Client: The target is a 5'-nucleotidase from Gammaproteobacteria, an enzyme that removes phosphate from nucleoside monophosphates.

Its sequence, possibly a single domain, is: MKWDWIFFDADETLFTFDSFTGLQRMFLDYSVTFTAEDFQDYQAVNKPLWVDYQNGAITSLQLQHGRFESWAERLKVEAGLLNDAFINAMAEICTPLPGAVSLLNAIRGNAQNRHHHQRL

The starting design is a 69-residue minibinder: MSKSFREELEKFKKLGEELAKKTGDEELLKEVKKAYKEFAESDDPEVLDRILVFIKILKRILEEVKKQQ

What is the site like?

Consultant: It is largely helical. The binder's third helix lies against target Phe17, Ile87, Met90, Ala91 and Cys94, a hydrophobic patch beside Arg67. Its first helix begins near target Tyr53 and Ser60, while its second faces the target's aromatic N-terminal stretch. All structures and binding effects here are computed, and would need experiments to confirm them.

Client: The first trial is V32M, in the binder's second helix. What happens?

Consultant: Predicted affinity is about the same. Val32 only grazes target Phe8, and the longer methionine packs against it to no evident benefit. The starting design remains the template, meaning the best design so far, on which each swap is made.

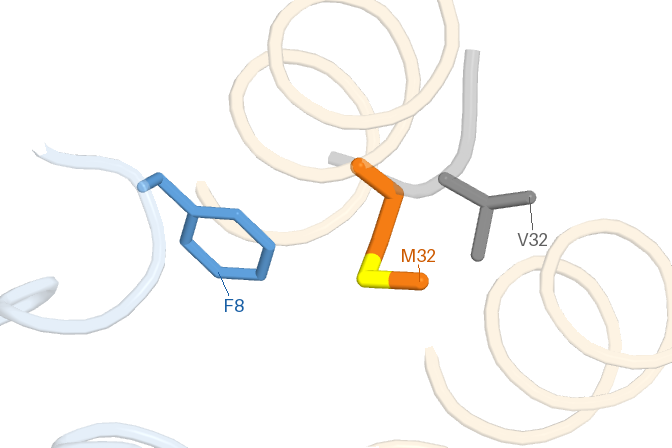
V32M beside target Phe8, with the old side chain gray, the new one orange and target residues blue. In every panel, a dashed line is a polar contact in that particular model; only those that persist from model to model count as bonds in the text.

Client: What about K56R+I57N, in the third helix?

Consultant: The pair is predicted to bind much like the template. Arg56 trades lysine's hydrogen bond to target Asn88 for a salt bridge with target Asp84. Polar Asn57 keeps isoleucine's contact with target Ala91 but loses Cys94, and the binder shifts. A gain may offset a loss, though neither swap is tested alone.

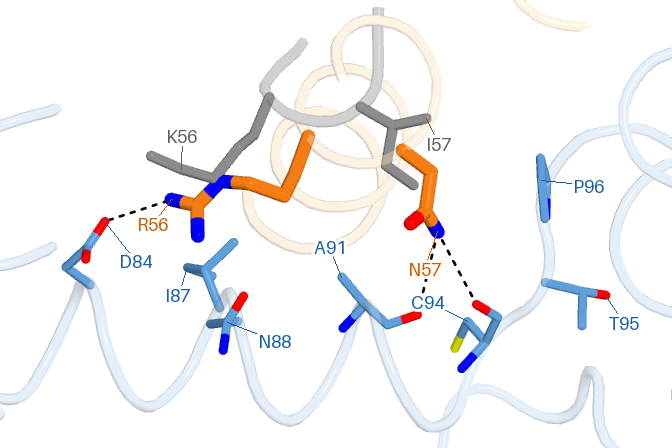
K56R+I57N with target Asp84, Ile87, Asn88, Ala91 and Cys94.

Client: And L48Q, earlier in that helix?

Consultant: Predicted affinity is lower. Leu48 rests against target Tyr53, Ser60 and Leu63. Glutamine keeps Tyr53 and hydrogen-bonds to Ser60 but loses Leu63, while binder Phe54 leaves target Phe7. The new bond probably fails to repay the lost hydrophobic packing.

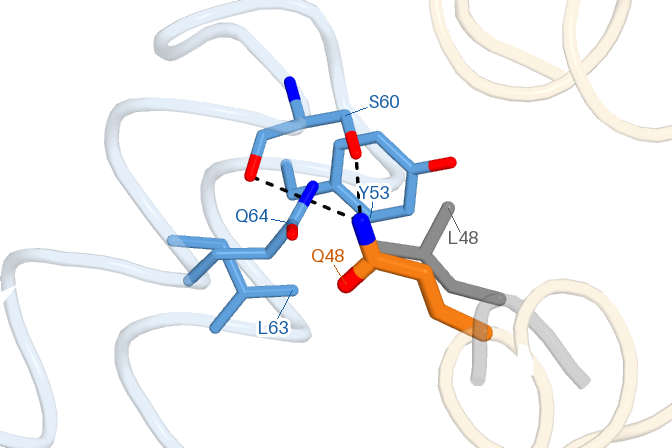
L48Q among target Tyr53, Ser60, Leu63 and Gln64.

Client: How does A35Y, in the second helix, fare?

Consultant: It leaves predicted affinity essentially unchanged. Alanine fits against target Phe8, whereas tyrosine, with the binder repositioned, only brushes that residue and its neighbors. The larger ring seems to find no snug pocket.

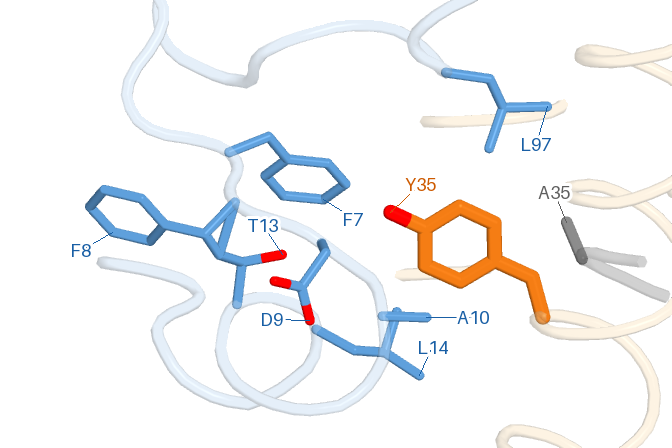
A35Y near target Phe7, Phe8, Asp9, Ala10, Thr13 and Leu14.

Client: What does V47F+L48R do?

Consultant: That design is predicted to bind far more weakly. In the template's third helix, Val47 skims target Trp50 and Leu48 meets target Tyr53, Ser60 and Leu63. The variant cannot be placed reliably, so there are no new contacts to interpret. Extra bulk, a charge in place of hydrophobic packing, or both could be responsible.

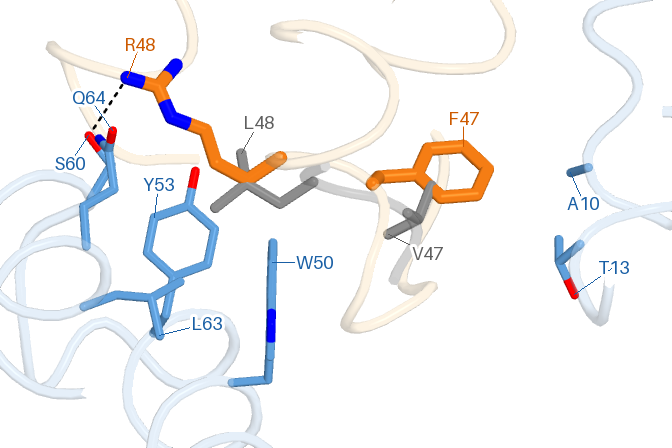
V47F+L48R with target Trp50, Tyr53, Ser60 and Leu63.

Client: And F5Y, in the first helix?

Consultant: Predicted affinity holds steady. Tyrosine preserves phenylalanine's packing and backbone hydrogen bond with target Tyr53, and also reaches Trp50. As the binder moves, its Ser4 gains a backbone bond to Tyr53, but its Phe54 loses target Phe7.

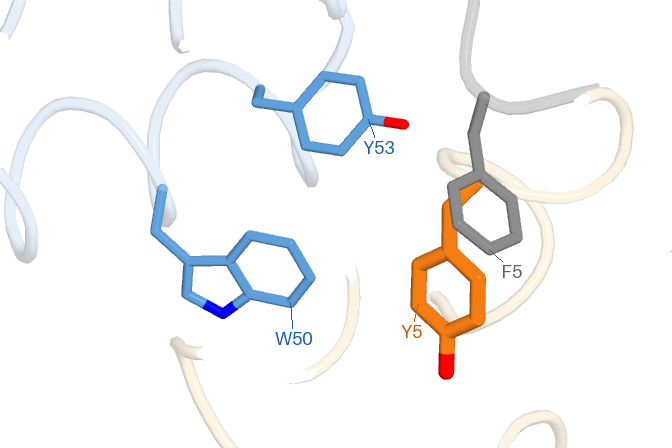
F5Y beside target Trp50 and Tyr53.

Client: What about F5V at the same position?

Consultant: There is little change in predicted affinity. Valine hardly reaches target Tyr53, but the binder resettles, with its Ser4 bonding to target Ser60 and its Glu46 and Leu48 meeting target Trp50. Other contacts lapse. The ring appears dispensable, perhaps because the neighbors compensate.

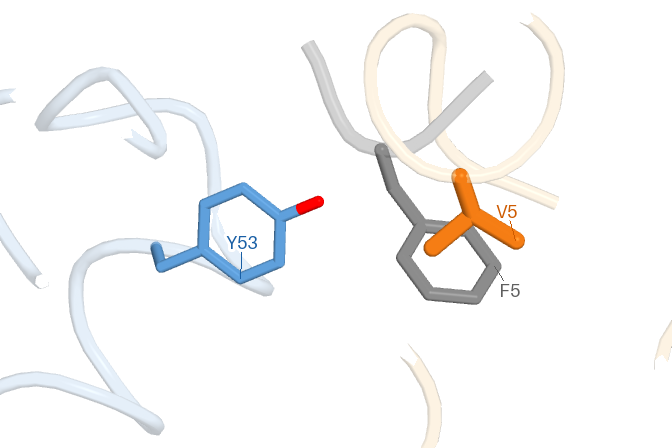
F5V beside target Tyr53.

Client: What comes of L58F, in the third helix?

Consultant: Predicted affinity is higher, and L58F enters the template. Leu58 lies against target Phe8, yet Phe58 has no consistent partner. Elsewhere, binder Glu31 gains contact with Phe8, and binder Glu38 no longer sits close to target Asp11. Less repulsion between those acids may help, but the new ring's own contacts do not explain the gain.

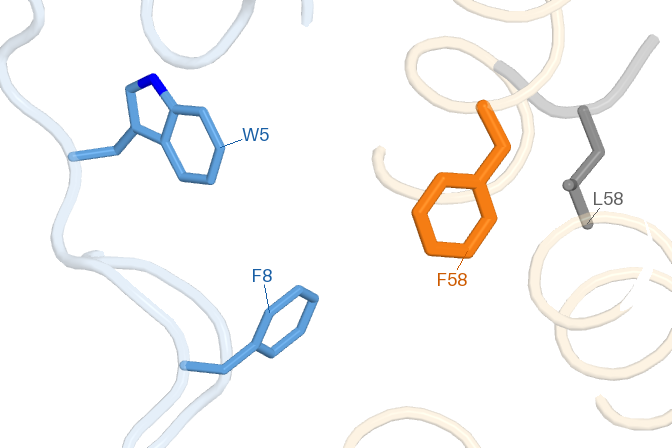
L58F with target Trp5 and Phe8.

Client: And D44Q+F54I, in the loop before the third helix and the helix itself?

Consultant: This pair is predicted to bind more weakly. Binder position 44 goes from grazing target Trp50 to packing against Phe8, while position 54 exchanges target Phe8, Leu14 and Phe15 for Ile6 and Phe7. Binder Ile57 also loses target Cys94. The rearranged fit may be poorer, but neither swap can be singled out.

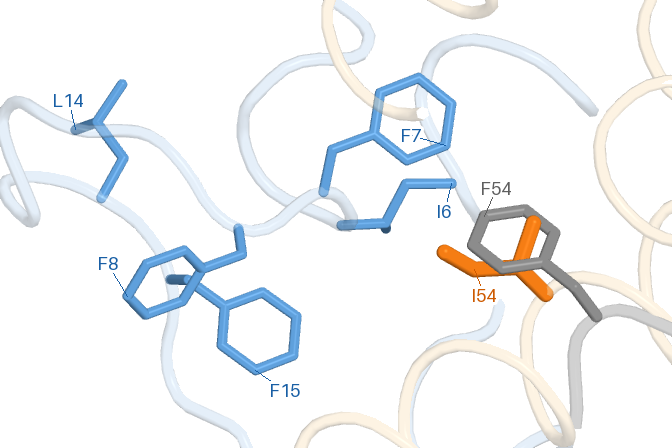
F54I among target Ile6, Phe7, Phe8, Leu14 and Phe15.

Client: How about D49K, in the third helix?

Consultant: Predicted affinity is far lower. Asp49 forms a salt bridge with target Arg67 and packs against Phe17 and Ile87. With lysine, no dependable bound arrangement emerges. Reversing the charge likely turns attraction to that arginine into repulsion.

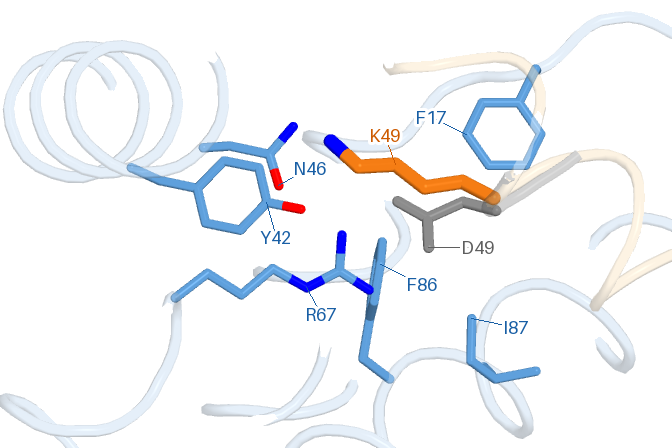
D49K laid onto the earlier design's pose, with target Phe17, Arg67 and Ile87.

Client: What does S2D do at the binder's N-terminus?

Consultant: The design is predicted to bind more tightly, so S2D joins L58F in the template. Serine scarcely meets target Tyr53. Aspartate packs against target Tyr53 and Ser60, makes a backbone hydrogen bond to Tyr53, and bonds to both the backbone and side chain of Ser60. A carboxylate is well suited to accepting bonds from an amide and a hydroxyl, which plausibly outweighs the contacts lost by binder Ser4, Phe5 and Leu48. Leu48 also picks up target Gln64.

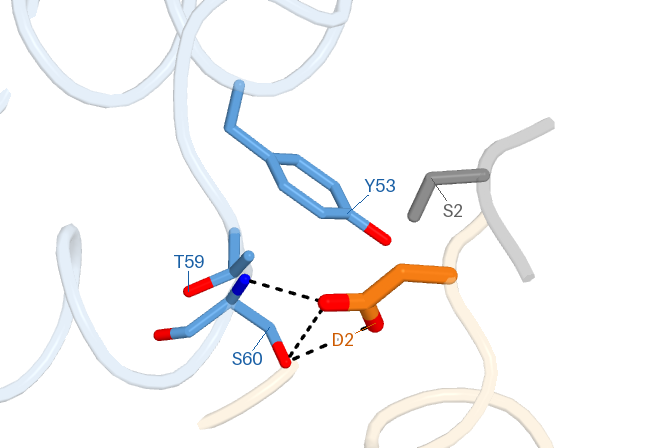
S2D with target Tyr53, Thr59 and Ser60.

Client: And T23D+E46Q, in the first and third helices?

Consultant: Together they give lower predicted affinity. Thr23 has no stable partner, and Asp23 merely brushes target Met1. Gln46 retains glutamate's packing with target Phe17 and hydrogen bond to Ser19. Binder Asp2 loses its backbone bond to target Tyr53, but contacts at the swapped positions leave the decline unexplained.

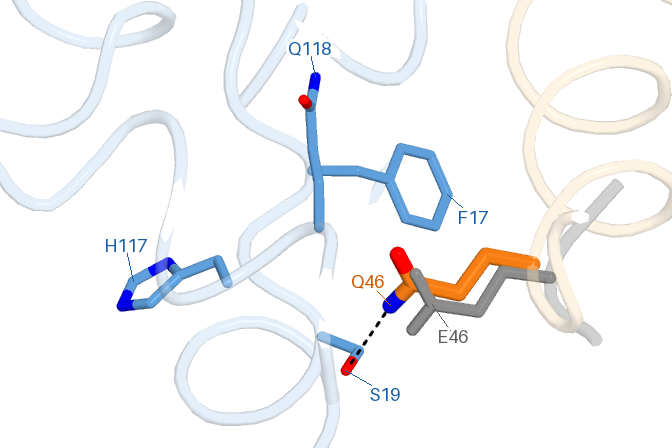
E46Q beside target Phe17 and Ser19.

Client: What is the outcome for D49H+F54L?

Consultant: It is predicted to bind much more weakly. His49 hydrogen-bonds to target Arg67 and packs against nearby hydrophobic residues, but lacks aspartate's salt bridge and its bond to target Gln64. The binder shifts, taking its Glu46 from target Phe17 and Ser19 to Tyr42 and Asn46. Position 54 has no lasting contact before or after. The lost negative charge is the likelier cause, given D49K, though this pair cannot prove it.

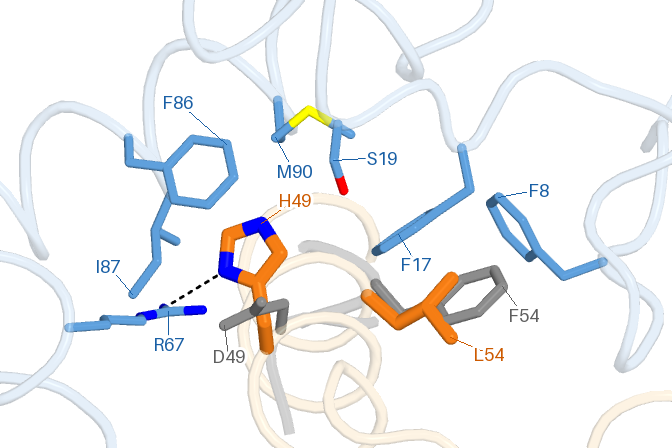
D49H+F54L with target Phe17, Arg67, Phe86, Ile87 and Met90.

Client: And E27M+Q68T, in the second helix and at the end of the third?

Consultant: Predicted affinity stays level. Neither Glu27 nor Met27 engages the target consistently. Gln68 skims target Ser102, whereas Thr68 rests against Arg108. Both positions seem peripheral.

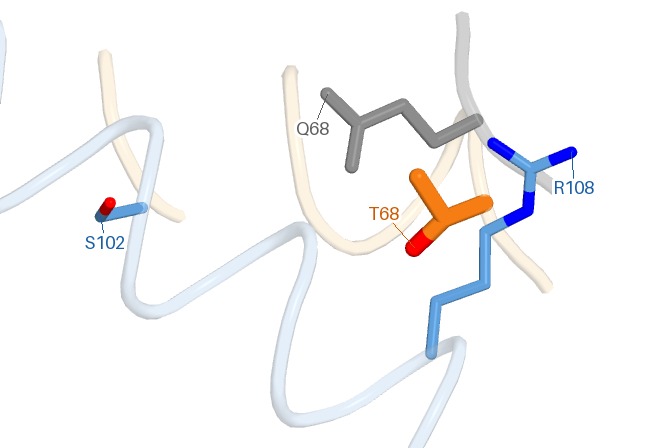
Q68T near target Ser102 and Arg108.

Client: How does D44E+L48T compare?

Consultant: Its predicted affinity is much lower. Either acid at binder position 44 only grazes target Trp50. Leu48 lies against target Gln64, while Thr48 meets Tyr53 in a shifted complex, where binder Asp2 loses its backbone bond to Tyr53 and its packing with Tyr53 and Ser60. Threonine is not tested alone, but all three polar or charged replacements are consistent with a need for leucine's hydrophobic shape.

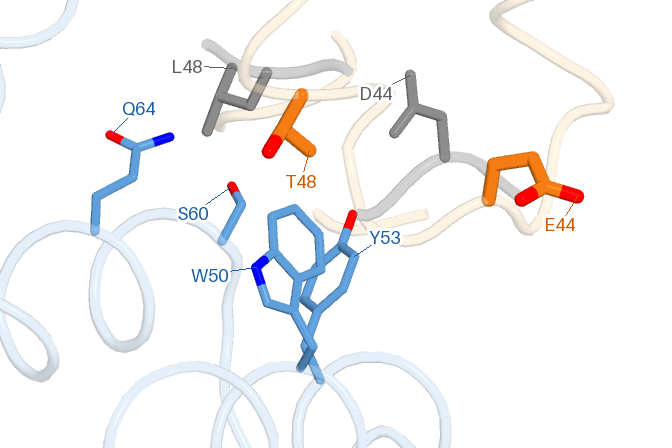
D44E+L48T with target Trp50, Tyr53, Ser60 and Gln64.

Client: What about D2A?

Consultant: With alanine, the binder is predicted to bind more weakly. A methyl group cannot accept the hydrogen bonds from target Ser60, and Ala2 makes only glancing contact with target Tyr53. Binder Phe5 and Leu48 regain contacts with Tyr53, apparently too little to compensate. This supports the reading of S2D.

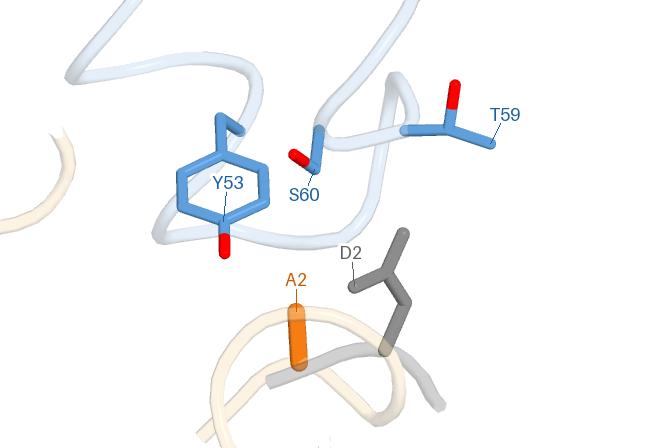
D2A with target Tyr53, Thr59 and Ser60.

Client: And S4D+F54A, in the first and third helices?

Consultant: Predicted affinity is higher, and both swaps pass into the template. The contacts say little about why. Asp4 lightly touches target Ser60, as serine does, and also Leu61. Ala54 just reaches target Ile6, where Phe54 has no regular partner. Aspartate often stabilizes the start of a helix and alanine favors helices, so the benefit may lie within the binder, from either swap or both.

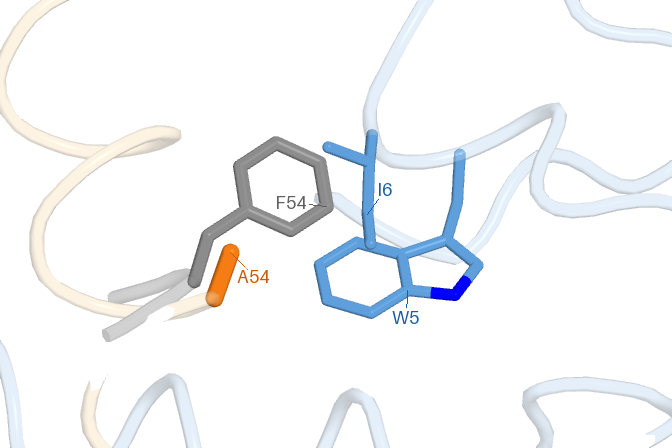
F54A near target Trp5 and Ile6.

Client: What happens with M1Y, at the binder's tip?

Consultant: Predicted affinity is far lower. Methionine barely reaches target Tyr53, whereas tyrosine packs against Trp50 and Tyr53, and binder Asp2 gains a hydrogen bond to Tyr53. Those additions do not explain the loss. The binder also shifts, perhaps into a poorer overall fit.

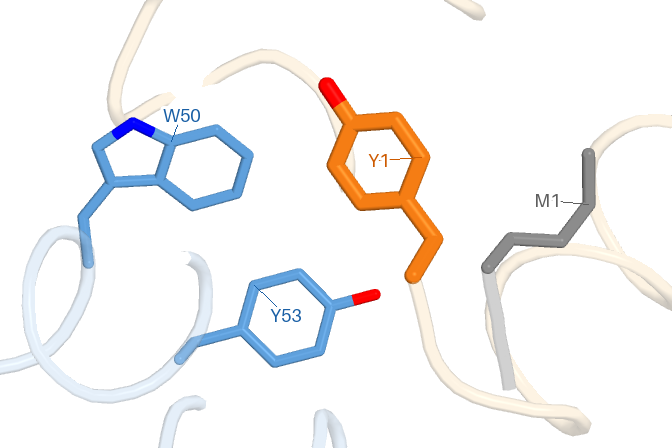
M1Y beside target Trp50 and Tyr53.

Client: And D4M?

Consultant: It is predicted to bind about as tightly, so the template keeps Asp4. Methionine makes fuller contact with target Ser60 and Leu61, and binder Asp43 gains a hydrogen bond to target Trp50. A negative charge at position 4 therefore seems optional.

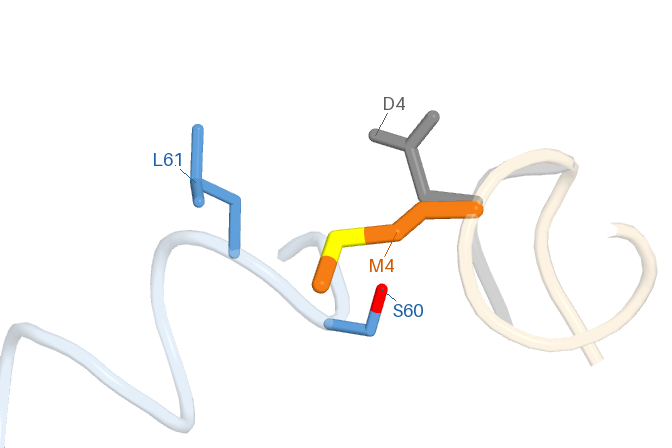
D4M beside target Ser60 and Leu61.

Client: Which design is best overall?

Consultant: The one carrying S2D+S4D+F54A+L58F. Its predicted affinity is far higher than the starting design's, and its interface is modelled with confidence.

Its sequence is: MDKDFREELEKFKKLGEELAKKTGDEELLKEVKKAYKEFAESDDPEVLDRILVAIKIFKRILEEVKKQQ

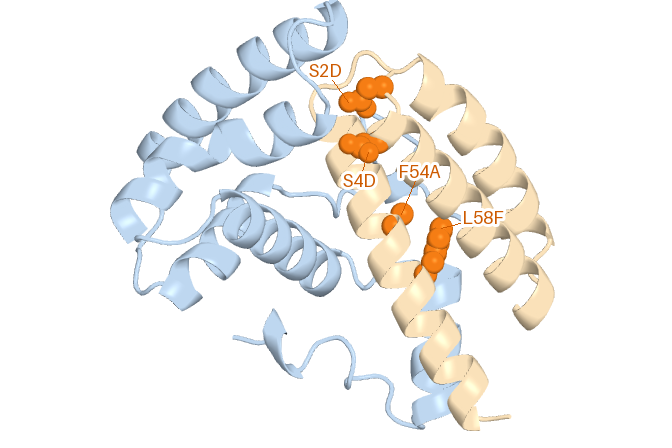
The whole final complex, with the target pale blue, the binder pale orange and side chains that differ from the start as orange spheres.

Client: So what does this target want from a binder?

Consultant: The predictions favor a hydrophobic helix face with well-placed acids. On the binder, keep Asp49 opposite target Arg67, Leu48 against target Gln64, and Asp2 bonded to target Tyr53 and Ser60. Binder Leu52, Val53 and Ile57 cover the patch around target Ile87 and Ala91, and Glu46 meets target Phe17 and Ser19, though no trial isolates these four.

They also favor Phe58, which meets target Trp3 in the final complex, and Ala54 as introduced alongside Asp4. Binder positions 4, 5, 32 and 35 tolerate the single swaps tried. Avoid losing the negative charge at 49, polar or charged residues at 48, alanine or serine at 2, and tyrosine at 1. Extra contacts alone are a poor guide to predicted affinity.